The target, UPF0235 protein MCON_1367: MDYAEALDSHPLGCIIRFEVVPGSSRLAVPSGFNPWRRSLEARLTEKPSRGRANRQLVEELARILGVDESGIEVIKGEKSGRKLLLVKGIEKDRAVLILKPLLDQ

The starting antibody Fv: VH: QVQLVQSGAEVKKPGASVKVSCKASGYTSTNYVMNWVRQATGQGLEWMGWIFFSSGRTGYAQKFQGRVTMTRNTSISTAYMELSSLRSEDTAVYYCARNLFATPNSGMAYWGQGTTVTVSS VL: QSVLTQPPSVSAAPGQKVTISCSGSSSNIGKGLVSWYQQLPGTAPKLLIYDNNKRASGIPDRFSGSKSGTSATLGITGLQTGDEADYYCGTVDLRRGNNYVFGGGTKLTVL

Modelled complex:
């Protein structure tokens, strides 16, 4: 699996495609990879209202990647299950290096 | 080249607090992670916590949660670690250490010279 | 008890090779990036290896790192008396955020 296909380089860092399932019984970021849509998957426990699911996704992604959460923005799909996140302060190749062990198991 | 210079040695009584400073030079960016690591005589390295220098967000080791506070002053490029309710087992050398990348998930590439804190009755 | 387990000591003669092991779990070595540190007597630690197998700036190629599963290894070839030091592995533990953990340390004696 080439998980790098879910990420694009950006001058400020990288962009990550996510497909999210809010209101799940378990929190998992990432929870998988969709090779067809070239997206990472996430299961969120917060409900989809009032930006709660988005905030949880940003917080968990910041924790996993080890970046400051203030540097992560939902730039597309704010009210959708398919989202683009701009992650500042980390290059694509380093983000893939961190994410790959989480996705391989 | 990045250099980290720490404040001088401290002698404290049990129950007191100590605040160690760590000034960074040779670098103007605030986009980095600073760690605090201590080492008692003849013992191994013990990680205490990290701080994102730009935002001030912190993560603390559970052992120190409630006793440690890490802060910074971005205008003078200085990080601080304060440890309260000191006990004799807090006697150690305290190091600041900056990560190679702006993430805790990287190596600590730059180390201060260490600050000896002695807690004695 | 240390989260990351290292042998307490190892020794070898000048010119020989030594390896130092670091055993952990899936939440730390398995998923985190491993670094290795050298601490010469009376000095602050120094970064040798980061990101599992990359040498820090100025570190000679006789120092190497590797990771397999939940274990990491530091290799030192062409041992010199100046390599006598304490060696620590370290990584993040993802179970409780990005808390960092060190191994207990390994004292290398060059005989």

The site comprised the target's helical residues Arg63, Ile64, Leu65, Glu69, Arg94, Leu97, Ile98, Pro101 and Leu102, together with loop residues Gly66, Val67, Asp68, Gly89, Ile90 and Gln105. Binder residues are marked HC (heavy chain) or LC (light chain), and unmarked residues belong to the target. Numbering is sequential along each chain. All structures and outcomes were predicted by computation, and binding was never measured. Each variant was compared with the baseline, the best design up to that point.

The variant under evaluation was HC p.Phe52Asp, and it was predicted to be a far looser binder than the starting design. In CDR-H2, the phenylalanine had rested against Val67 and Asp68, whereas the variant could not be placed reliably on the target. Aspartate removed a nonpolar surface and probably brought like charges together near Asp68.

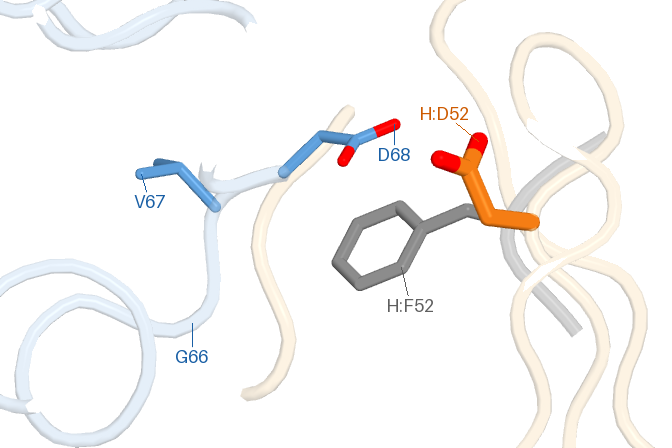
HC p.Phe52Asp is overlaid on the baseline pose, with the old side chain gray, the new one orange, and target Gly66, Val67 and Asp68 blue. The close-ups each come from a single predicted structure, whose polar contacts are dashed; only those that persist from model to model count as bonds in the text.

HC p.Asn105Glu, compared with the baseline, produced much looser predicted binding. This CDR-H3 asparagine had hydrogen-bonded to Arg94 through its own backbone. Although glutamate can pair with arginine, no dependable complex emerged. The longer, charged side chain may have fitted poorly in the loop.

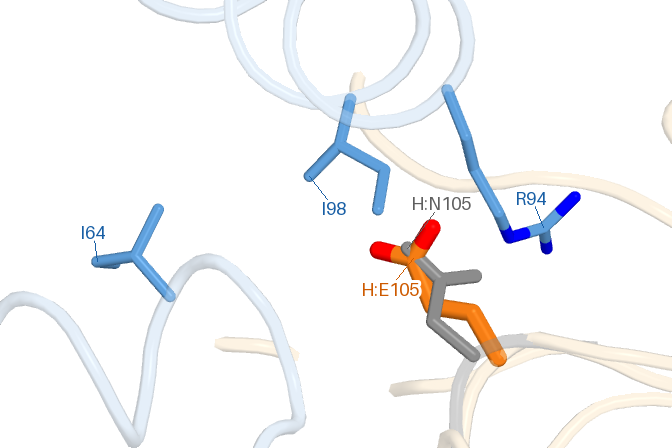
HC p.Asn105Glu is overlaid on the baseline pose beside target Ile64, Arg94 and Ile98.

In this binder, HC p.Phe101Gly sharply reduced predicted binding. The CDR-H3 ring had lain against Arg94, and without it the binding geometry became uncertain. Aromatic faces suit arginine's flat, charged group and its aliphatic stem, so the loss of this surface was a likely cause.

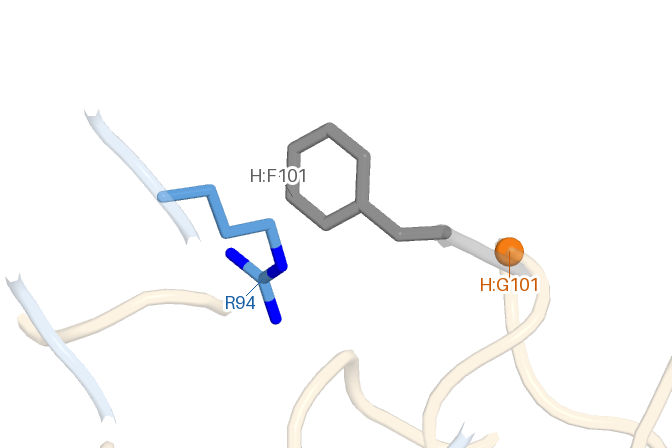
HC p.Phe101Gly is shown with target Arg94.

With HC p.Ser106Asp in place, modelled binding fell steeply. The serine, also in CDR-H3, had only grazed Arg94, and the variant lacked a well-defined bound position. Mere proximity to an arginine was evidently not enough to make an acid useful.

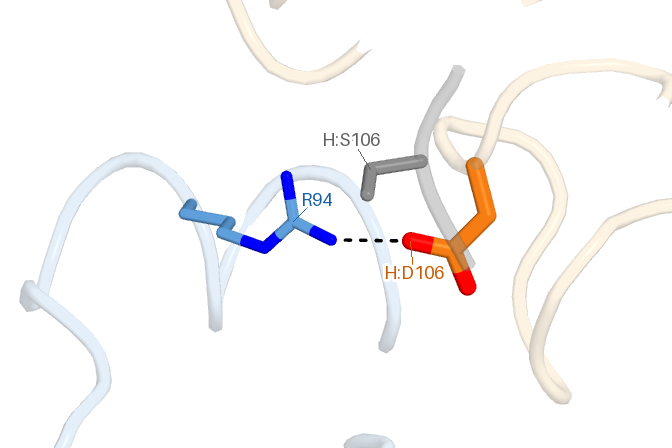
HC p.Ser106Asp is shown with target Arg94.

For variant LC p.Asn53Ser, predicted affinity was lower than that of the baseline. This CDR-L2 asparagine had made no consistent contact with the target, and the variant's placement was uncertain. The contacts did not explain the loss.

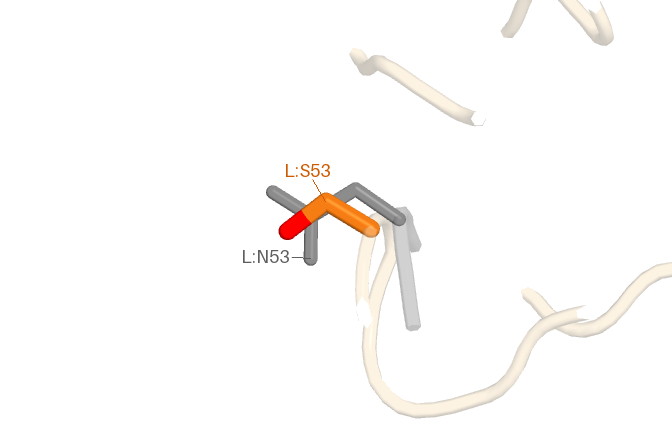
LC p.Asn53Ser is shown with no target residue near enough to draw.

The HC p.Ser106Val variant was predicted to be a weaker binder than the baseline. Serine's glancing contact with Arg94 gave way to an unreliable model, although the penalty was smaller than with aspartate. Both replacements were larger than serine, which suggested limited room, with charge perhaps adding a further cost.

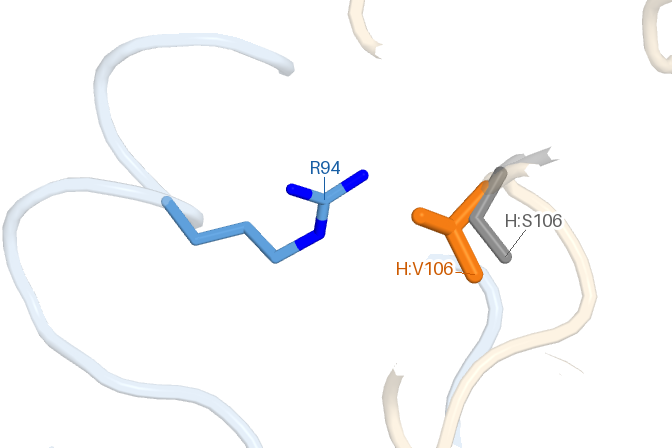
HC p.Ser106Val is shown with target Arg94.

When HC p.Phe52Asn was evaluated, the result was a far looser predicted binder than the baseline. No trustworthy arrangement replaced the ring's packing against Val67 and Asp68. Because asparagine is neutral, repulsion could not account for both substitutions here. Loss of the broad aromatic surface was the more plausible common cause.

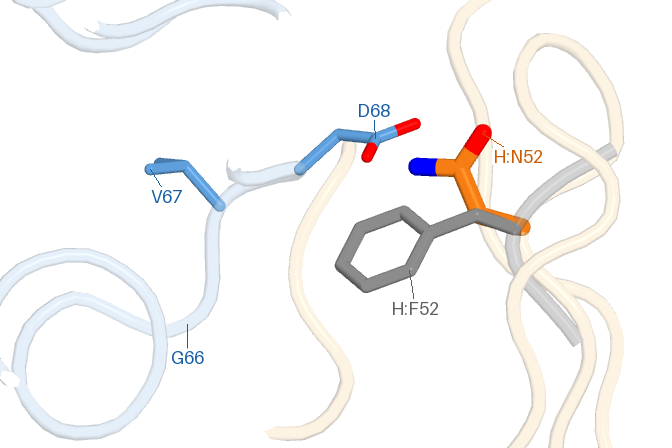
HC p.Phe52Asn is overlaid on the baseline pose beside target Gly66, Val67 and Asp68.

Relative to the baseline, LC p.Leu94Asp produced much looser computed binding. The backbone of this CDR-L3 leucine had hydrogen-bonded to Arg63. Aspartate retained the same backbone groups, yet the variant found no convincing orientation. The side chain therefore seemed to matter, possibly because its surroundings suited a nonpolar group better than a charge.

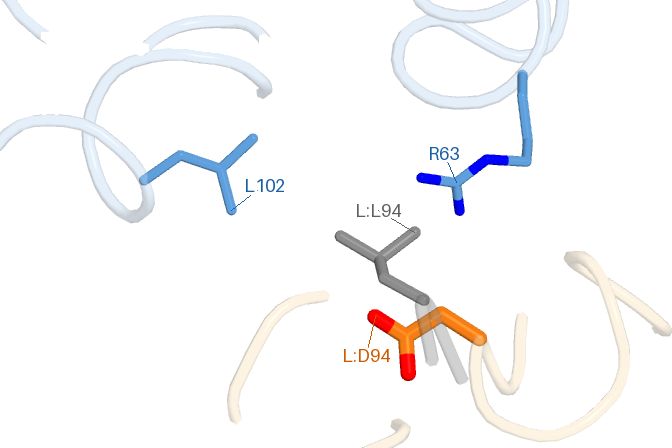
LC p.Leu94Asp is shown with target Arg63 and Leu102.

HC p.Phe101Trp reduced predicted binding. Tryptophan could in principle have covered Arg94 as phenylalanine had, but the model was too uncertain to show this. The loss was milder than with glycine, consistent with an aromatic ring being useful but the larger indole fitting less well.

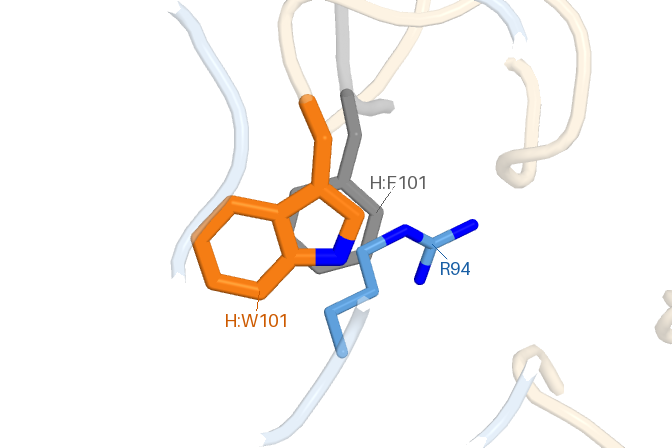
HC p.Phe101Trp is shown with target Arg94.

With LC p.Leu33Thr in place, expected binding dropped sharply. The CDR-L1 leucine had nestled against Leu97 and Ile98, a hydrophobic patch on a target helix, and the variant had no dependable bound structure. Shorter and more polar, threonine probably could not cover that patch.

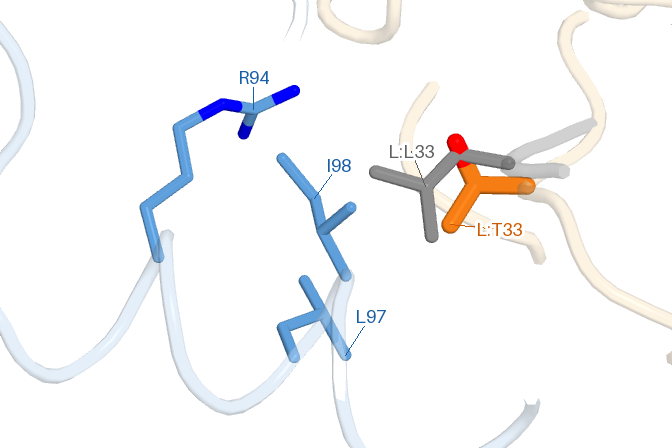
LC p.Leu33Thr is overlaid on the baseline pose beside target Arg94, Leu97 and Ile98.

For variant HC p.Asn105Gly, computed affinity was far lower than that of the baseline. The backbone hydrogen bond to Arg94 did not formally require a side chain, yet the complex became poorly defined. Taken with the glutamate result, this suggested that asparagine's size and polarity helped seat the loop.

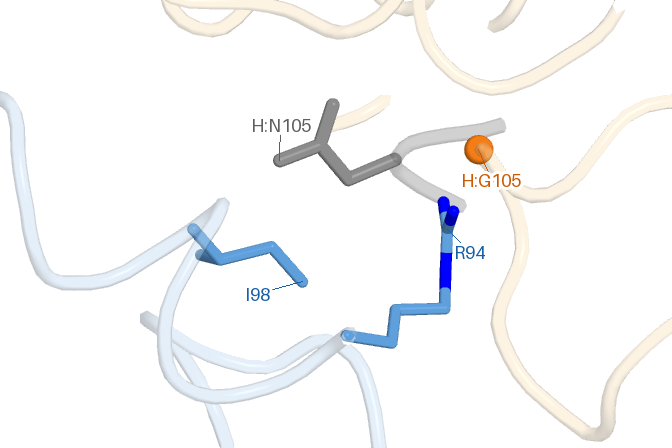
HC p.Asn105Gly is shown with target Arg94 and Ile98.

The HC p.Phe101Val variant was modelled as a much weaker binder than the baseline. No reliable contact could be assigned in place of the ring's packing on Arg94, so hydrophobicity alone appeared insufficient. Glycine, valine and tryptophan together pointed to a preference for an aromatic side chain of phenylalanine's size.

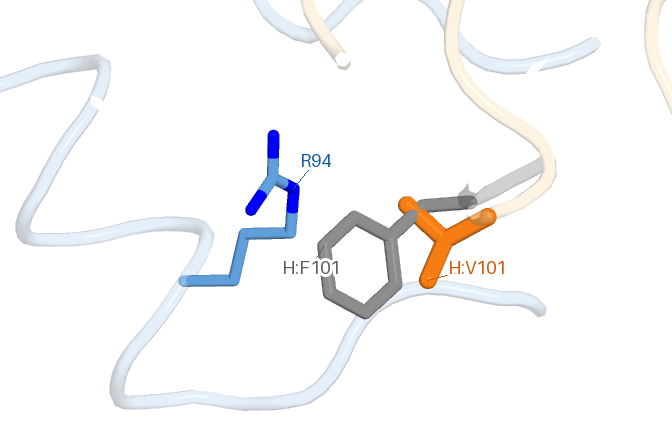
HC p.Phe101Val is overlaid on the baseline pose beside target Arg94.

Evaluation of HC p.Ser55Lys gave a far looser predicted binder than the baseline, which was still the starting design. The CDR-H2 serine had hydrogen-bonded to Asp68. Lysine offered a complementary charge, but no credible complex resulted. Its long side chain may have overshot a partner that lay within reach of a short hydroxyl group.

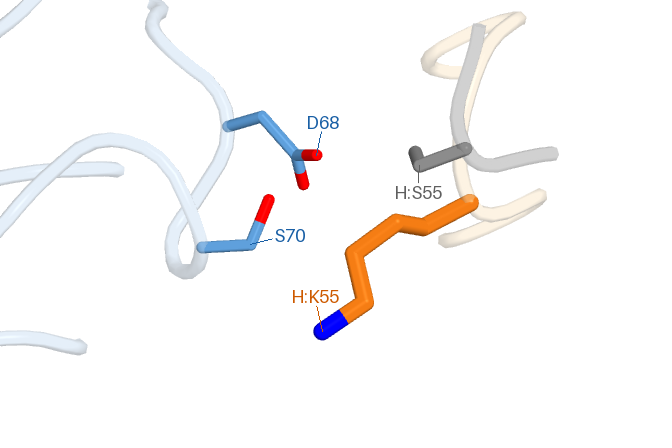
HC p.Ser55Lys is shown with target Asp68 and Ser70.

HC p.Ala102Pro, compared with the baseline, produced tighter predicted binding and was carried forward. The alanine had brushed Gly66, and proline lightly touched both Gly66 and Gly89, while neighboring HC Thr103 lost its packing against Gly66. These small changes did not explain the gain. Proline restricts backbone rotation and may have steadied CDR-H3 in a suitable shape.

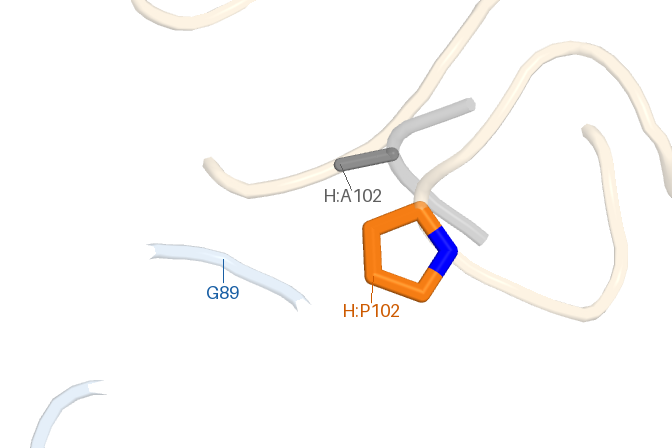
HC p.Ala102Pro is shown with target Gly89.

In this new baseline, LC p.Lys31Leu greatly boosted predicted binding and was retained. The CDR-L1 lysine had leaned on Leu102, whereas leucine lay against both Pro101 and Leu102. Elsewhere, LC Leu94 gained packing with Ile64. A branched hydrocarbon probably matched the nonpolar surface of Pro101 and Leu102 better than a flexible chain ending in a charge.

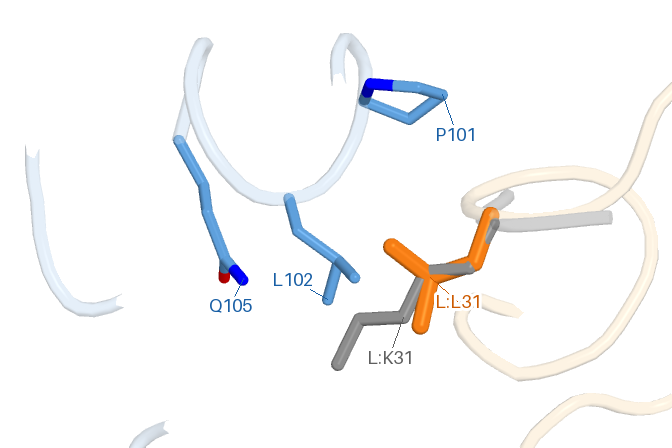
LC p.Lys31Leu is shown with target Pro101, Leu102 and Gln105.

With HC p.Pro104Leu in place, predicted binding rose, and the variant became the baseline. Leucine preserved this CDR-H3 position's packing against Gly66 and added a hydrogen bond between their backbones. Unlike proline, leucine has an amide hydrogen to donate, which plausibly enabled the bond. Relative to the preceding baseline, HC Phe52 gained packing against Asp68 and HC Thr103 gained hydrogen bonds to the backbone of Leu65 and Gly66, contacts also seen in the starting design. In exchange, HC Asn105 lost its backbone bond to Arg94, and LC Leu94 lost its packing with Ile64.

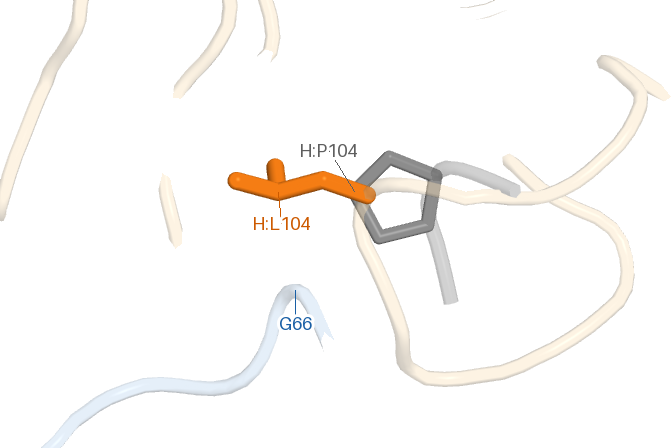
HC p.Pro104Leu is shown with target Gly66.

The best design overall combined HC p.Ala102Pro, HC p.Pro104Leu and LC p.Lys31Leu. It had a confidently modelled interface and was predicted to bind far better than the starting Fv.

Its sequence was: VH: QVQLVQSGAEVKKPGASVKVSCKASGYTSTNYVMNWVRQATGQGLEWMGWIFFSSGRTGYAQKFQGRVTMTRNTSISTAYMELSSLRSEDTAVYYCARNLFPTLNSGMAYWGQGTTVTVSS VL: QSVLTQPPSVSAAPGQKVTISCSGSSSNIGLGLVSWYQQLPGTAPKLLIYDNNKRASGIPDRFSGSKSGTSATLGITGLQTGDEADYYCGTVDLRRGNNYVFGGGTKLTVL

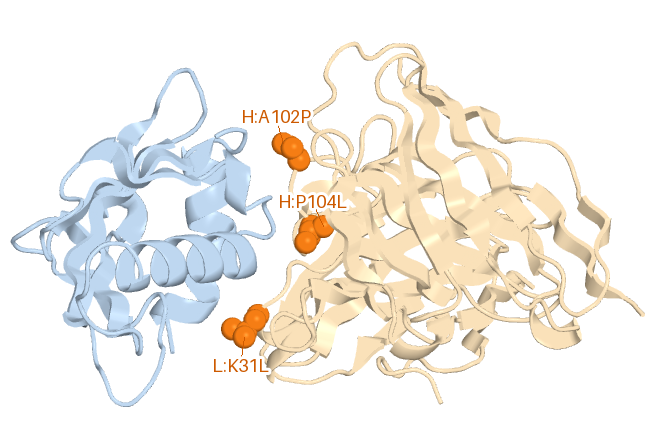
The whole final complex is shown with the target pale blue, the binder pale orange and the substituted side chains as orange spheres.

For this target, the predictions favored nonpolar side chains along the hydrophobic helical surface, with LC Leu31 against Pro101 and Leu102, and LC Leu33 against Leu97. Nearby Arg94 was met by a phenyl ring from HC Phe101 and a salt bridge from LC Asp51. The stretch from Val67 to Glu69 suited an aromatic ring at HC Phe52 and a short hydrogen-bonding group at HC Ser55, while HC Arg57 paired with both acids. The target's backbone accepted hydrogen-bonding partners too: LC Asn98 at Arg63, HC Thr103 at Leu65 and Gly66, and the main chain of HC Leu104 at Gly66. The roles of LC Asp51, LC Asn98, HC Arg57 and HC Thr103 rested on modelled contacts alone, since none was varied.

Within CDR-H3, the predictions favored proline at HC position 102 but leucine over proline at HC position 104. They also favored keeping HC Asn105, which finally rested against Ile98, and the small HC Ser106, as well as LC Leu94 and LC Asn53 in the other chain. They argued against removing either phenyl ring, enlarging HC Phe101, making LC Leu33 shorter and polar, or introducing a charge merely because an opposite one lay nearby.